A glutamate lies exposed on a strand of the target, a GNAT family acetyltransferase from Bacillales, with an arginine and a histidine close by. Around it, neighbouring strands and loops form a mixed surface of charged, polar and hydrophobic groups, which an 86-residue minibinder faces with two helices.

The target sequence is: MNANIQKEDNRFFINNEEGNMIAEITYISSGDSVITIDHTYVSDSLRGQGIAGKLLENVVQEARSKGYKIVPACSYAKAVFDRKSEYQDLLAK

The starting binder is: NNDVDTPAPINAAPKRARDIATIMYKMLPKFNKKQAKVFYIYIEKHKKLREELDENIFDKKKRKKILKEVDKLFKEFKKEVKKASQ

Structure prediction before any mutation:
């Protein structure tokens, strides 16, 4: 819940206290206001806390803010986009 | 390159893997049909190695071994794309 999600270019992530990555979602600018979500990782230590969903939510908010469309190319993102109707308007055609 | 072999920080390996994925995806729109087939084969292999890297990120020896495999796979990808350029 209170994970400290950080952002850098095309990436939202969480580091542990030692500065080592324990979760991330990455996306790639793939032309004409389209991003491809290519990777989602959550450490076993964070599993069961909805972290992957919160990371994706940040990407979705970025896409809405910037007018991007999304290609969900990782398994987690594909699964969420298959079931969440409110994300459907963001799918790249 | 450094003049001296410096141990890579633990986050450098995930960064290298991310950079390679970015390069591959940026090449895709320029590919013909044969090259795109190569891309889809190799991006899945790369994804598998990236998952192995994530799961072993705190093991210095495994991290180094997996990163070598990532680099080898990328070299093979570029070779196969060149072969499919017709």
């Amino acid at each position: 819940m209170n994970a400290n999600i950080q952002k850098e270019d095309n990436r939202f992530f969480i580091n542990n206290e030692e500065g080592n990555m324990i979760a991330e979602i990455t996306y790639i600018s793939s032309g004409d206001s389209v991003i491809t979500i290519d990777h989602t990782y959550v450490s076993d230590s964070l599993r069961g806390q909805g972290i992957a969903g919160k990371l994706l939510e940040n990407v979705v908010q970025e896409a809405r803010s910037k007018g991007y469309k999304i290609v969900p190319a990782c398994s987690y993102a594909k699964a969420v986009f298959d079931r969440k109707s409110e994300y459907q308007d963001l799918l790249a055609k | 390159n450094n003049d001296v072999d410096t141990p890579a920080p633990i986050n450098a390996a995930p960064k290298r893997a991310r950079d390679i994925a970015t390069i591959m995806y940026k090449m895709l729109p320029k590919f013909n049909k044969k090259q795109a087939k190569v891309f889809y084969i190799y991006i899945e292999k790369h994804k598998k190695l990236r998952e192995e890297l994530d799961e072993n990120i705190f093991d210095k020896k495994k991290r180094k071994k997996i990163l070598k495999e990532v680099d080898k796979l990328f070299k093979e990808f570029k070779k196969e794309v060149k072969k499919a350029s017709q």

All structures and binding effects here are computed, and none is measured. Each mutant is made from the best design so far, called the parent sequence, and compared with it.

The first mutant is R18Y, in the binder's first helix. R18 forms a salt bridge with target E24 and rests against target T26 and R11, although R11 shares its positive charge. So here's the deal with the R18Y variant: it is predicted to bind the target worse. It has no reliable modelled placement, so the tyrosine's contacts are unknown. Losing the salt bridge may cost more than is saved by removing a charge beside R11.

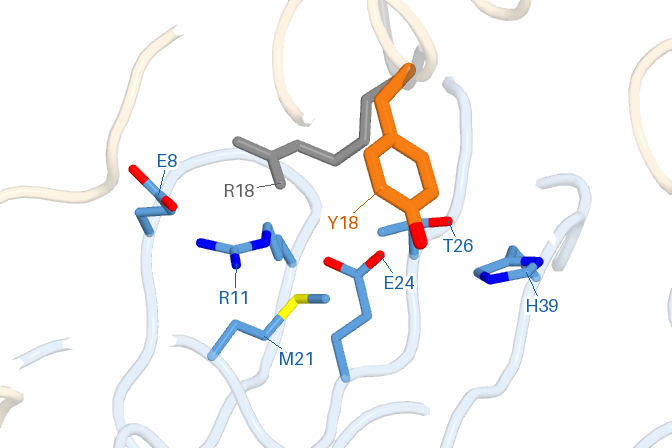
R18Y is overlaid on the parent's pose near target R11, E24 and T26, with the old side chain in gray, the new one in orange and target residues in blue. Here and below, any dashes link polar atoms that lie close in one sampled model; the description keeps to bonds found in a majority of the models.

The next mutant pairs I10N with T22Y, both in the first helix. Binder I10 only grazes target N20, and binder T22 is similarly marginal against target I28. Put simply, the pair is predicted to make this binder stick less tightly. Neither new side chain can be placed with confidence. Lost hydrophobic surface at position 10 or added bulk at position 22 could be responsible, but the effects cannot be separated.

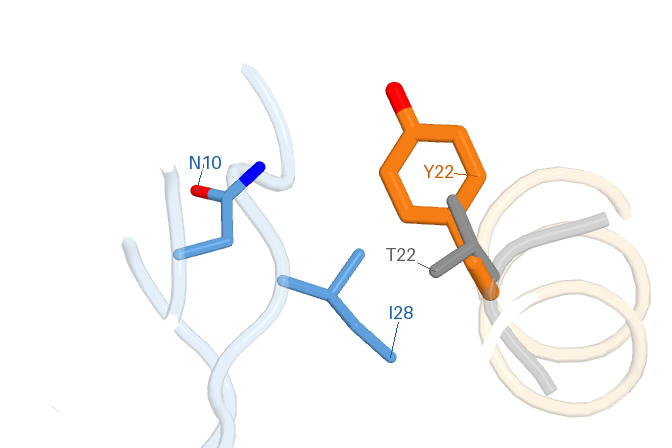
The T22Y change is shown with target N10 and I28.

D54K reverses a charge in the second helix. Binder D54 hydrogen bonds to target H39 and meets target Y41 through packing and a backbone hydrogen bond, while sitting near the negative charge of target E24. D54K is a predicted loss for binding, and its bound arrangement is uncertain. Lysine might seem a natural partner for E24, but its side chain cannot accept a hydrogen bond as aspartate does, which may matter more beside H39.

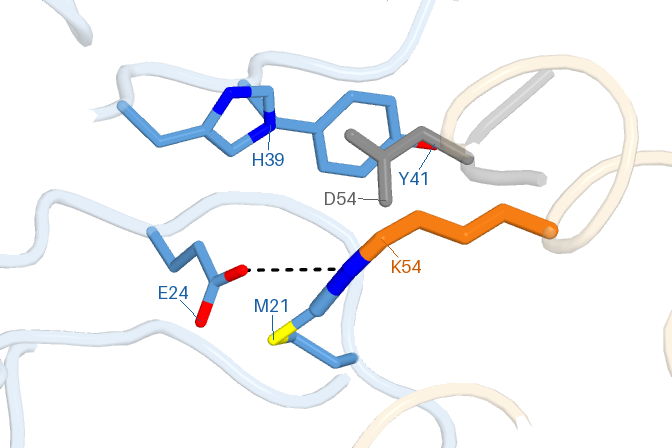
D54K is shown among target M21, E24, H39 and Y41.

R18Q puts a neutral, polar side chain in place of the binder arginine that touches target R11, E24 and T26. The R18Q variant is expected to bind the target worse. No dependable pose emerges. Glutamine can still form hydrogen bonds, but it probably lacks both the reach and the charge to replace the salt bridge with E24.

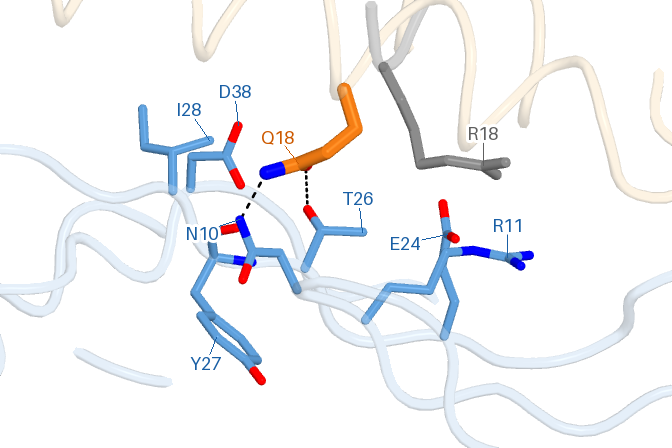
R18Q appears with nearby target residues, including R11, E24, T26 and D38.

Y25H and R50H together put a histidine in each helix. Binder Y25 lies across target I28, T36 and D38. Binder R50 forms salt bridges with target E24 and D38, hydrogen bonds to T26 and leans on H39. According to the structural model, the double change decreases binding to the target. Where the histidines would sit is unresolved. Histidine is smaller than either original residue and usually neutral, so it could weaken both packing and charge pairing, though this mutant cannot apportion the loss.

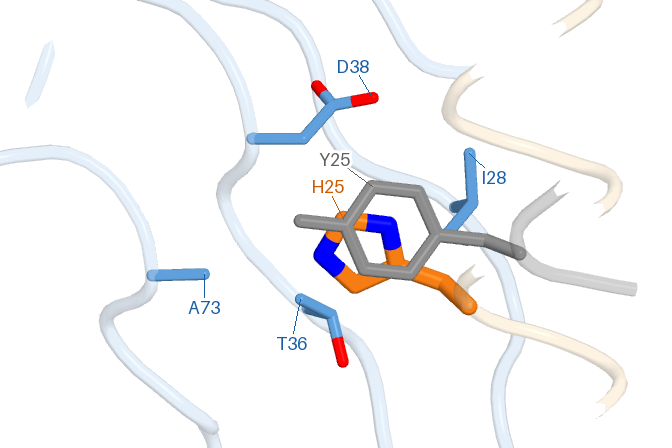
Y25H is shown beside target I28, T36, D38 and A73.

R18W offers a broad aromatic ring where the binder's arginine lies against target R11 and T26 and pairs with E24. Here's the deal with R18W: its computed binding is worse. The prediction does not settle on a pose. As with tyrosine, the likely lesson is that extra packing surface does not compensate for a missing positive charge at this position.

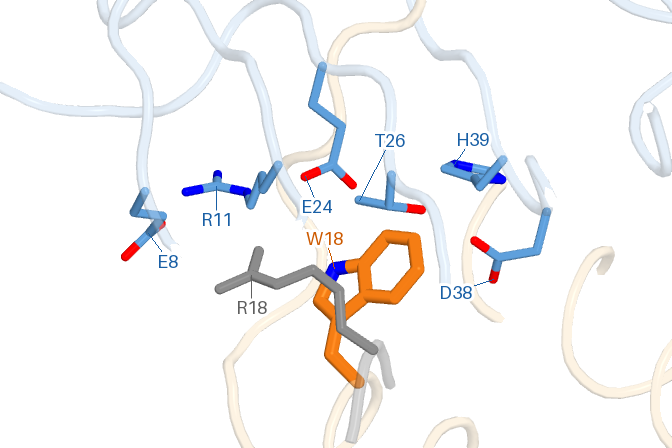
R18W is superimposed on the parent's pose, near target R11, E24, T26 and H39.

A21H enlarges a small residue in the first helix, where the binder's alanine only brushes target I28 and D38. In short, A21H is modelled to make the binder stick less tightly. There is no trustworthy placement to inspect. The ring may crowd a narrow gap, or the helix may miss alanine's strong helical preference. The starting design is still the parent sequence.

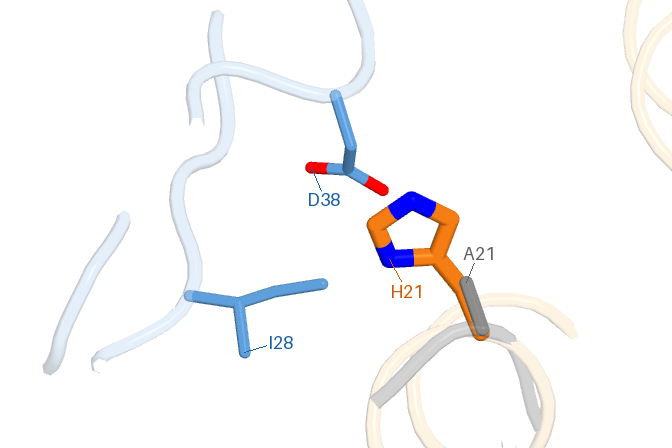
A21H is laid onto the parent's pose beside target I28 and D38.

Further along that helix, K26H replaces a binder lysine that hydrogen bonds to the backbone of target S29. K26H is a predicted gain for binding. Histidine makes the same kind of bond to S29, so the contacts alone do not explain the improvement. One possibility is that a less flexible side chain gives up less freedom when it binds. K26H joins the parent sequence.

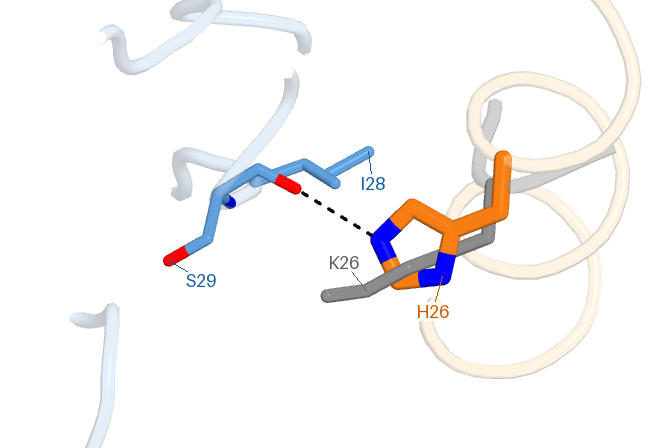
K26H is shown with target I28 and S29.

P9T changes a proline near the beginning of the binder's first helix that has no lasting contact with the target. The P9T variant is predicted to bind the target far better. Threonine has no lasting contact either, but the interface shifts around it. Binder P7 now rests on target G19, and binder N11 recovers hydrogen bonds to the backbone of target G19 and M21 that were present in the starting design. Meanwhile, binder T22 eases off target I28, and binder D54 is no longer close to the like charge of target E24.

Proline restricts the backbone and lacks an amide hydrogen, so replacing it plausibly lets this stretch settle against the target loop. The change is carried forward.

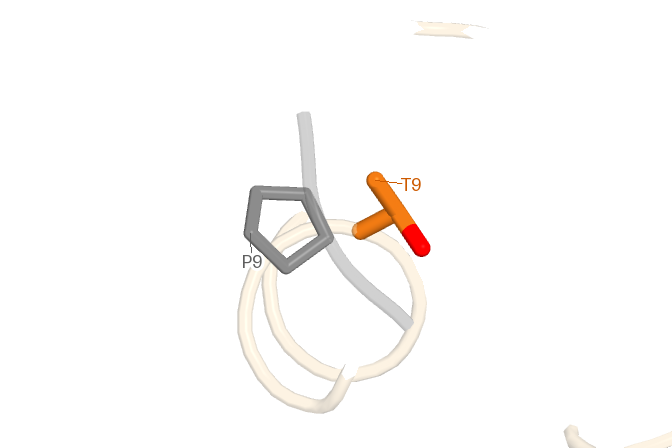
P9T is shown with the old binder laid onto the new pose, and no target residue is near enough to be drawn.

D54V introduces a branched hydrophobic side chain where the binder's aspartate hydrogen bonds to target H39 and touches Y41. According to the model, D54V greatly decreases binding. The complex cannot be positioned reliably. Valine, like the earlier lysine, has no side-chain acceptor for H39, which suggests that this hydrogen bond is valuable. Its poor fit to a helical backbone may add to the cost.

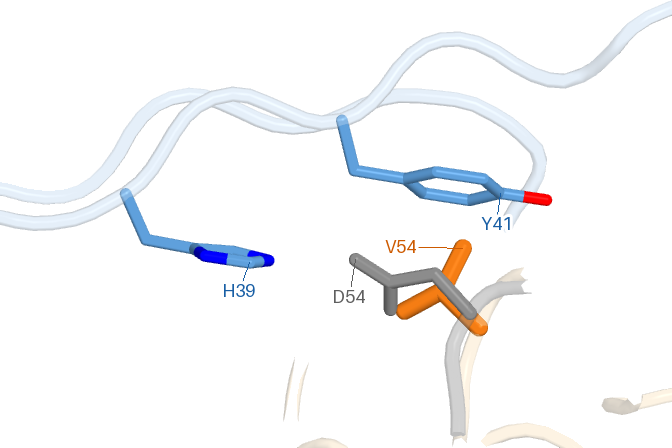
D54V is overlaid on the parent's pose next to target H39 and Y41.

P7A replaces another early proline of the binder, the one now resting on target G19. Here's how P7A turns out: it is predicted to bind worse. Alanine still touches G19 and also reaches target N20, so lost contact does not account for the result. Proline's rigidity may be useful here, even though position 9 fares better without it.

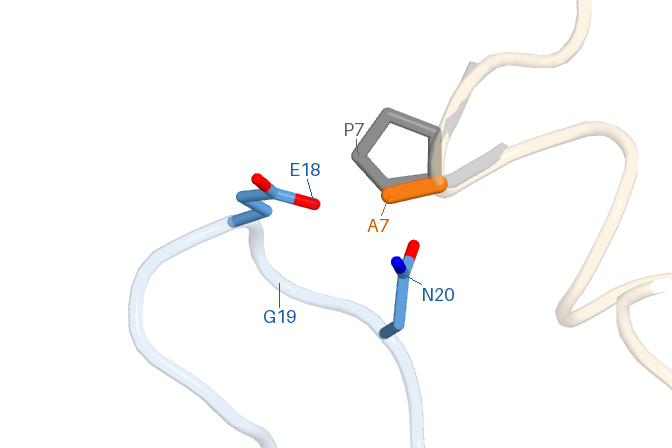
P7A is shown against target E18, G19 and N20.

F58Y adds a hydroxyl to a ring in a binder loop that sits against target N20. Put simply, F58Y is expected to loosen the binder's hold. Tyrosine keeps the contact with N20, leaving no obvious cause. Perhaps the hydroxyl is partly shielded from water without finding a hydrogen bond partner in return.

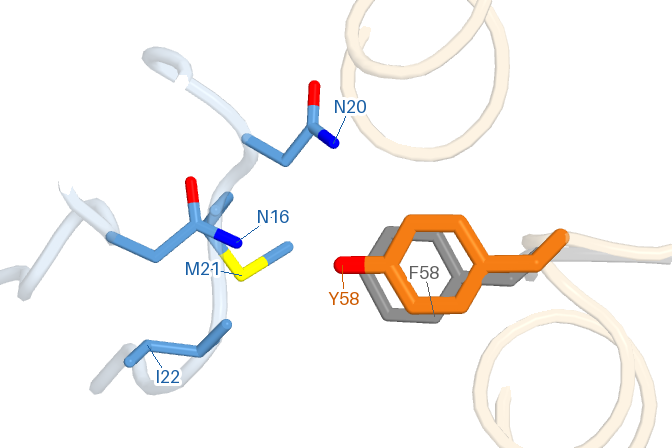
F58Y appears with target N16, N20, M21 and I22.

I10R and P14Q arrive together in the first helix. Binder I10 skims target N20, and binder P14 lies against target M21. The pair is a computed gain for binding. R10 now hydrogen bonds to N20, while Q14 preserves the packing on M21. Binder P7 also gains contact with target E18, and binder R50 regains its hydrogen bond to target T26. Arginine's long polar reach and the removal of a proline from within a helix could each help, but neither change is tested alone. Both enter the parent sequence.

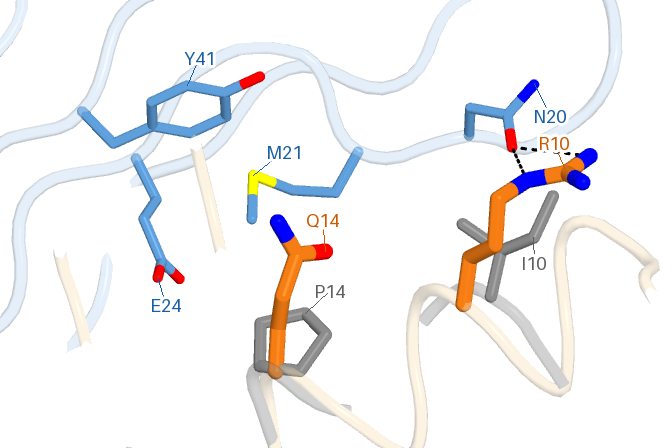
I10R and P14Q are shown with target N20, M21, E24 and Y41.

K47G removes a side chain in the binder's second helix that hydrogen bonds to the backbone of target A73. The K47G variant is predicted to bind the target about as well. Glycine makes no persistent contact, and the hydrogen bonds from binder H26 to target S29 and from binder R50 to target T26 also disappear. These bonds may contribute little, or something unseen may offset their loss. The parent sequence keeps K47.

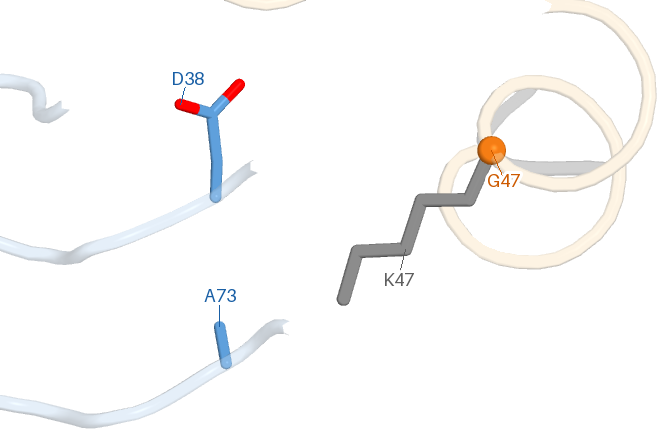
K47G is shown near target D38 and A73.

R50N shortens and neutralizes the binder arginine that spans target E24 and D38 and also contacts T26 and H39. In the structural model, R50N sharply decreases binding. Asparagine only just reaches H39. Binder R18 shifts its packing from target R11 to E24 and H39, and binder T22 meets target I28, but these adjustments apparently cannot replace a long, charged side chain between the acidic residues. That reading also fits the earlier mutant containing R50H.

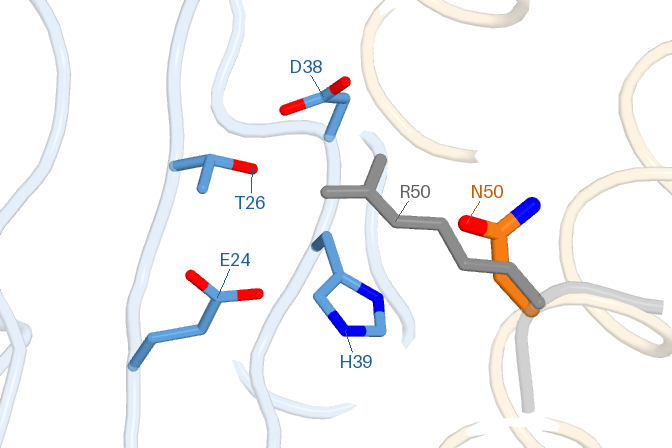
R50N is shown among target E24, T26, D38 and H39.

R18N places a short amide where the binder's arginine pairs with target E24 and lies along R11 and T26. So here's the deal with R18N: its predicted binding is far worse. Asparagine hydrogen bonds to E24, and binder H26 gains contact with target I28. However, the salt bridge from position 18 is gone, and binder R50 loses both its salt bridge to E24 and its hydrogen bond to T26. The arginines seem to work as a network, which would help explain why every neutral replacement tried at position 18 falls short.

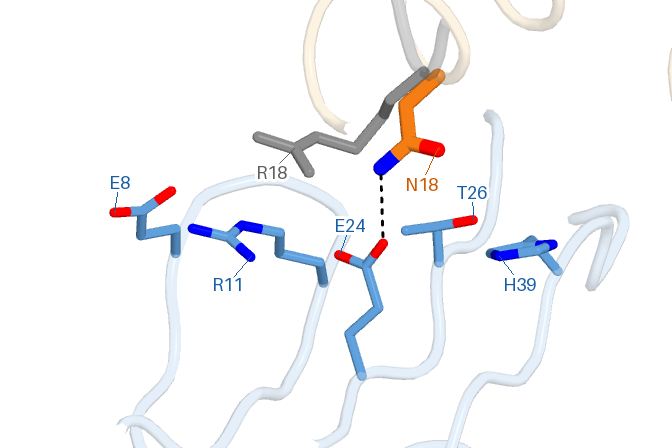
R18N is shown with target E8, R11, E24, T26 and H39.

The best design overall carries P9T, I10R, P14Q and K26H. It is predicted to bind far better than the starting design, and its interface is modelled with confidence.

Its sequence is: NNDVDTPATRNAAQKRARDIATIMYHMLPKFNKKQAKVFYIYIEKHKKLREELDENIFDKKKRKKILKEVDKLFKEFKKEVKKASQ

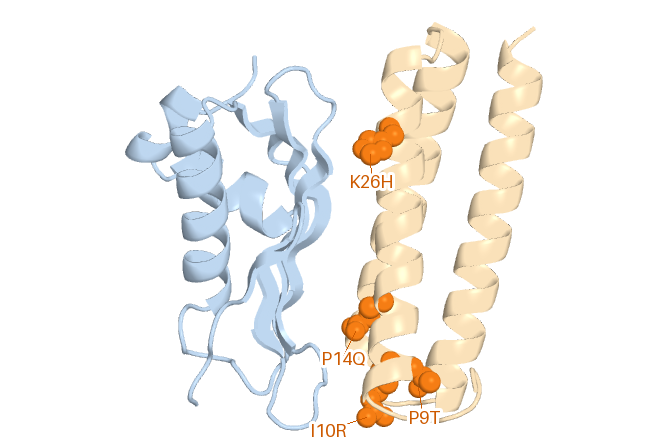
The whole final complex is shown with the target in pale blue, the binder in pale orange and the side chains that differ from the start as orange spheres.

For this target, the predictions favor long, positively charged side chains at binder positions 18 and 50, with both arginines engaging target E24 and R50 also reaching D38. They favor aspartate at position 54, probably as a hydrogen bond acceptor for target H39. Along the same strands, binder Y25 supplies an aromatic surface for target I28, T36 and D38, and histidine is preferred to lysine at position 26, beside target S29. The lysine at position 47 appears dispensable.

At the target loop from E18 to M21, the favored binder keeps P7 and F58 for packing and N11 for hydrogen bonds to the backbone. It has threonine in place of proline at position 9, and the polar pair R10 and Q14. The predictions argue against neutralizing R18 or R50, putting lysine or valine at position 54, enlarging A21 to histidine or adding a hydroxyl to F58. They also favor judging each proline separately, since the best design sheds those at positions 9 and 14 but keeps the one at position 7.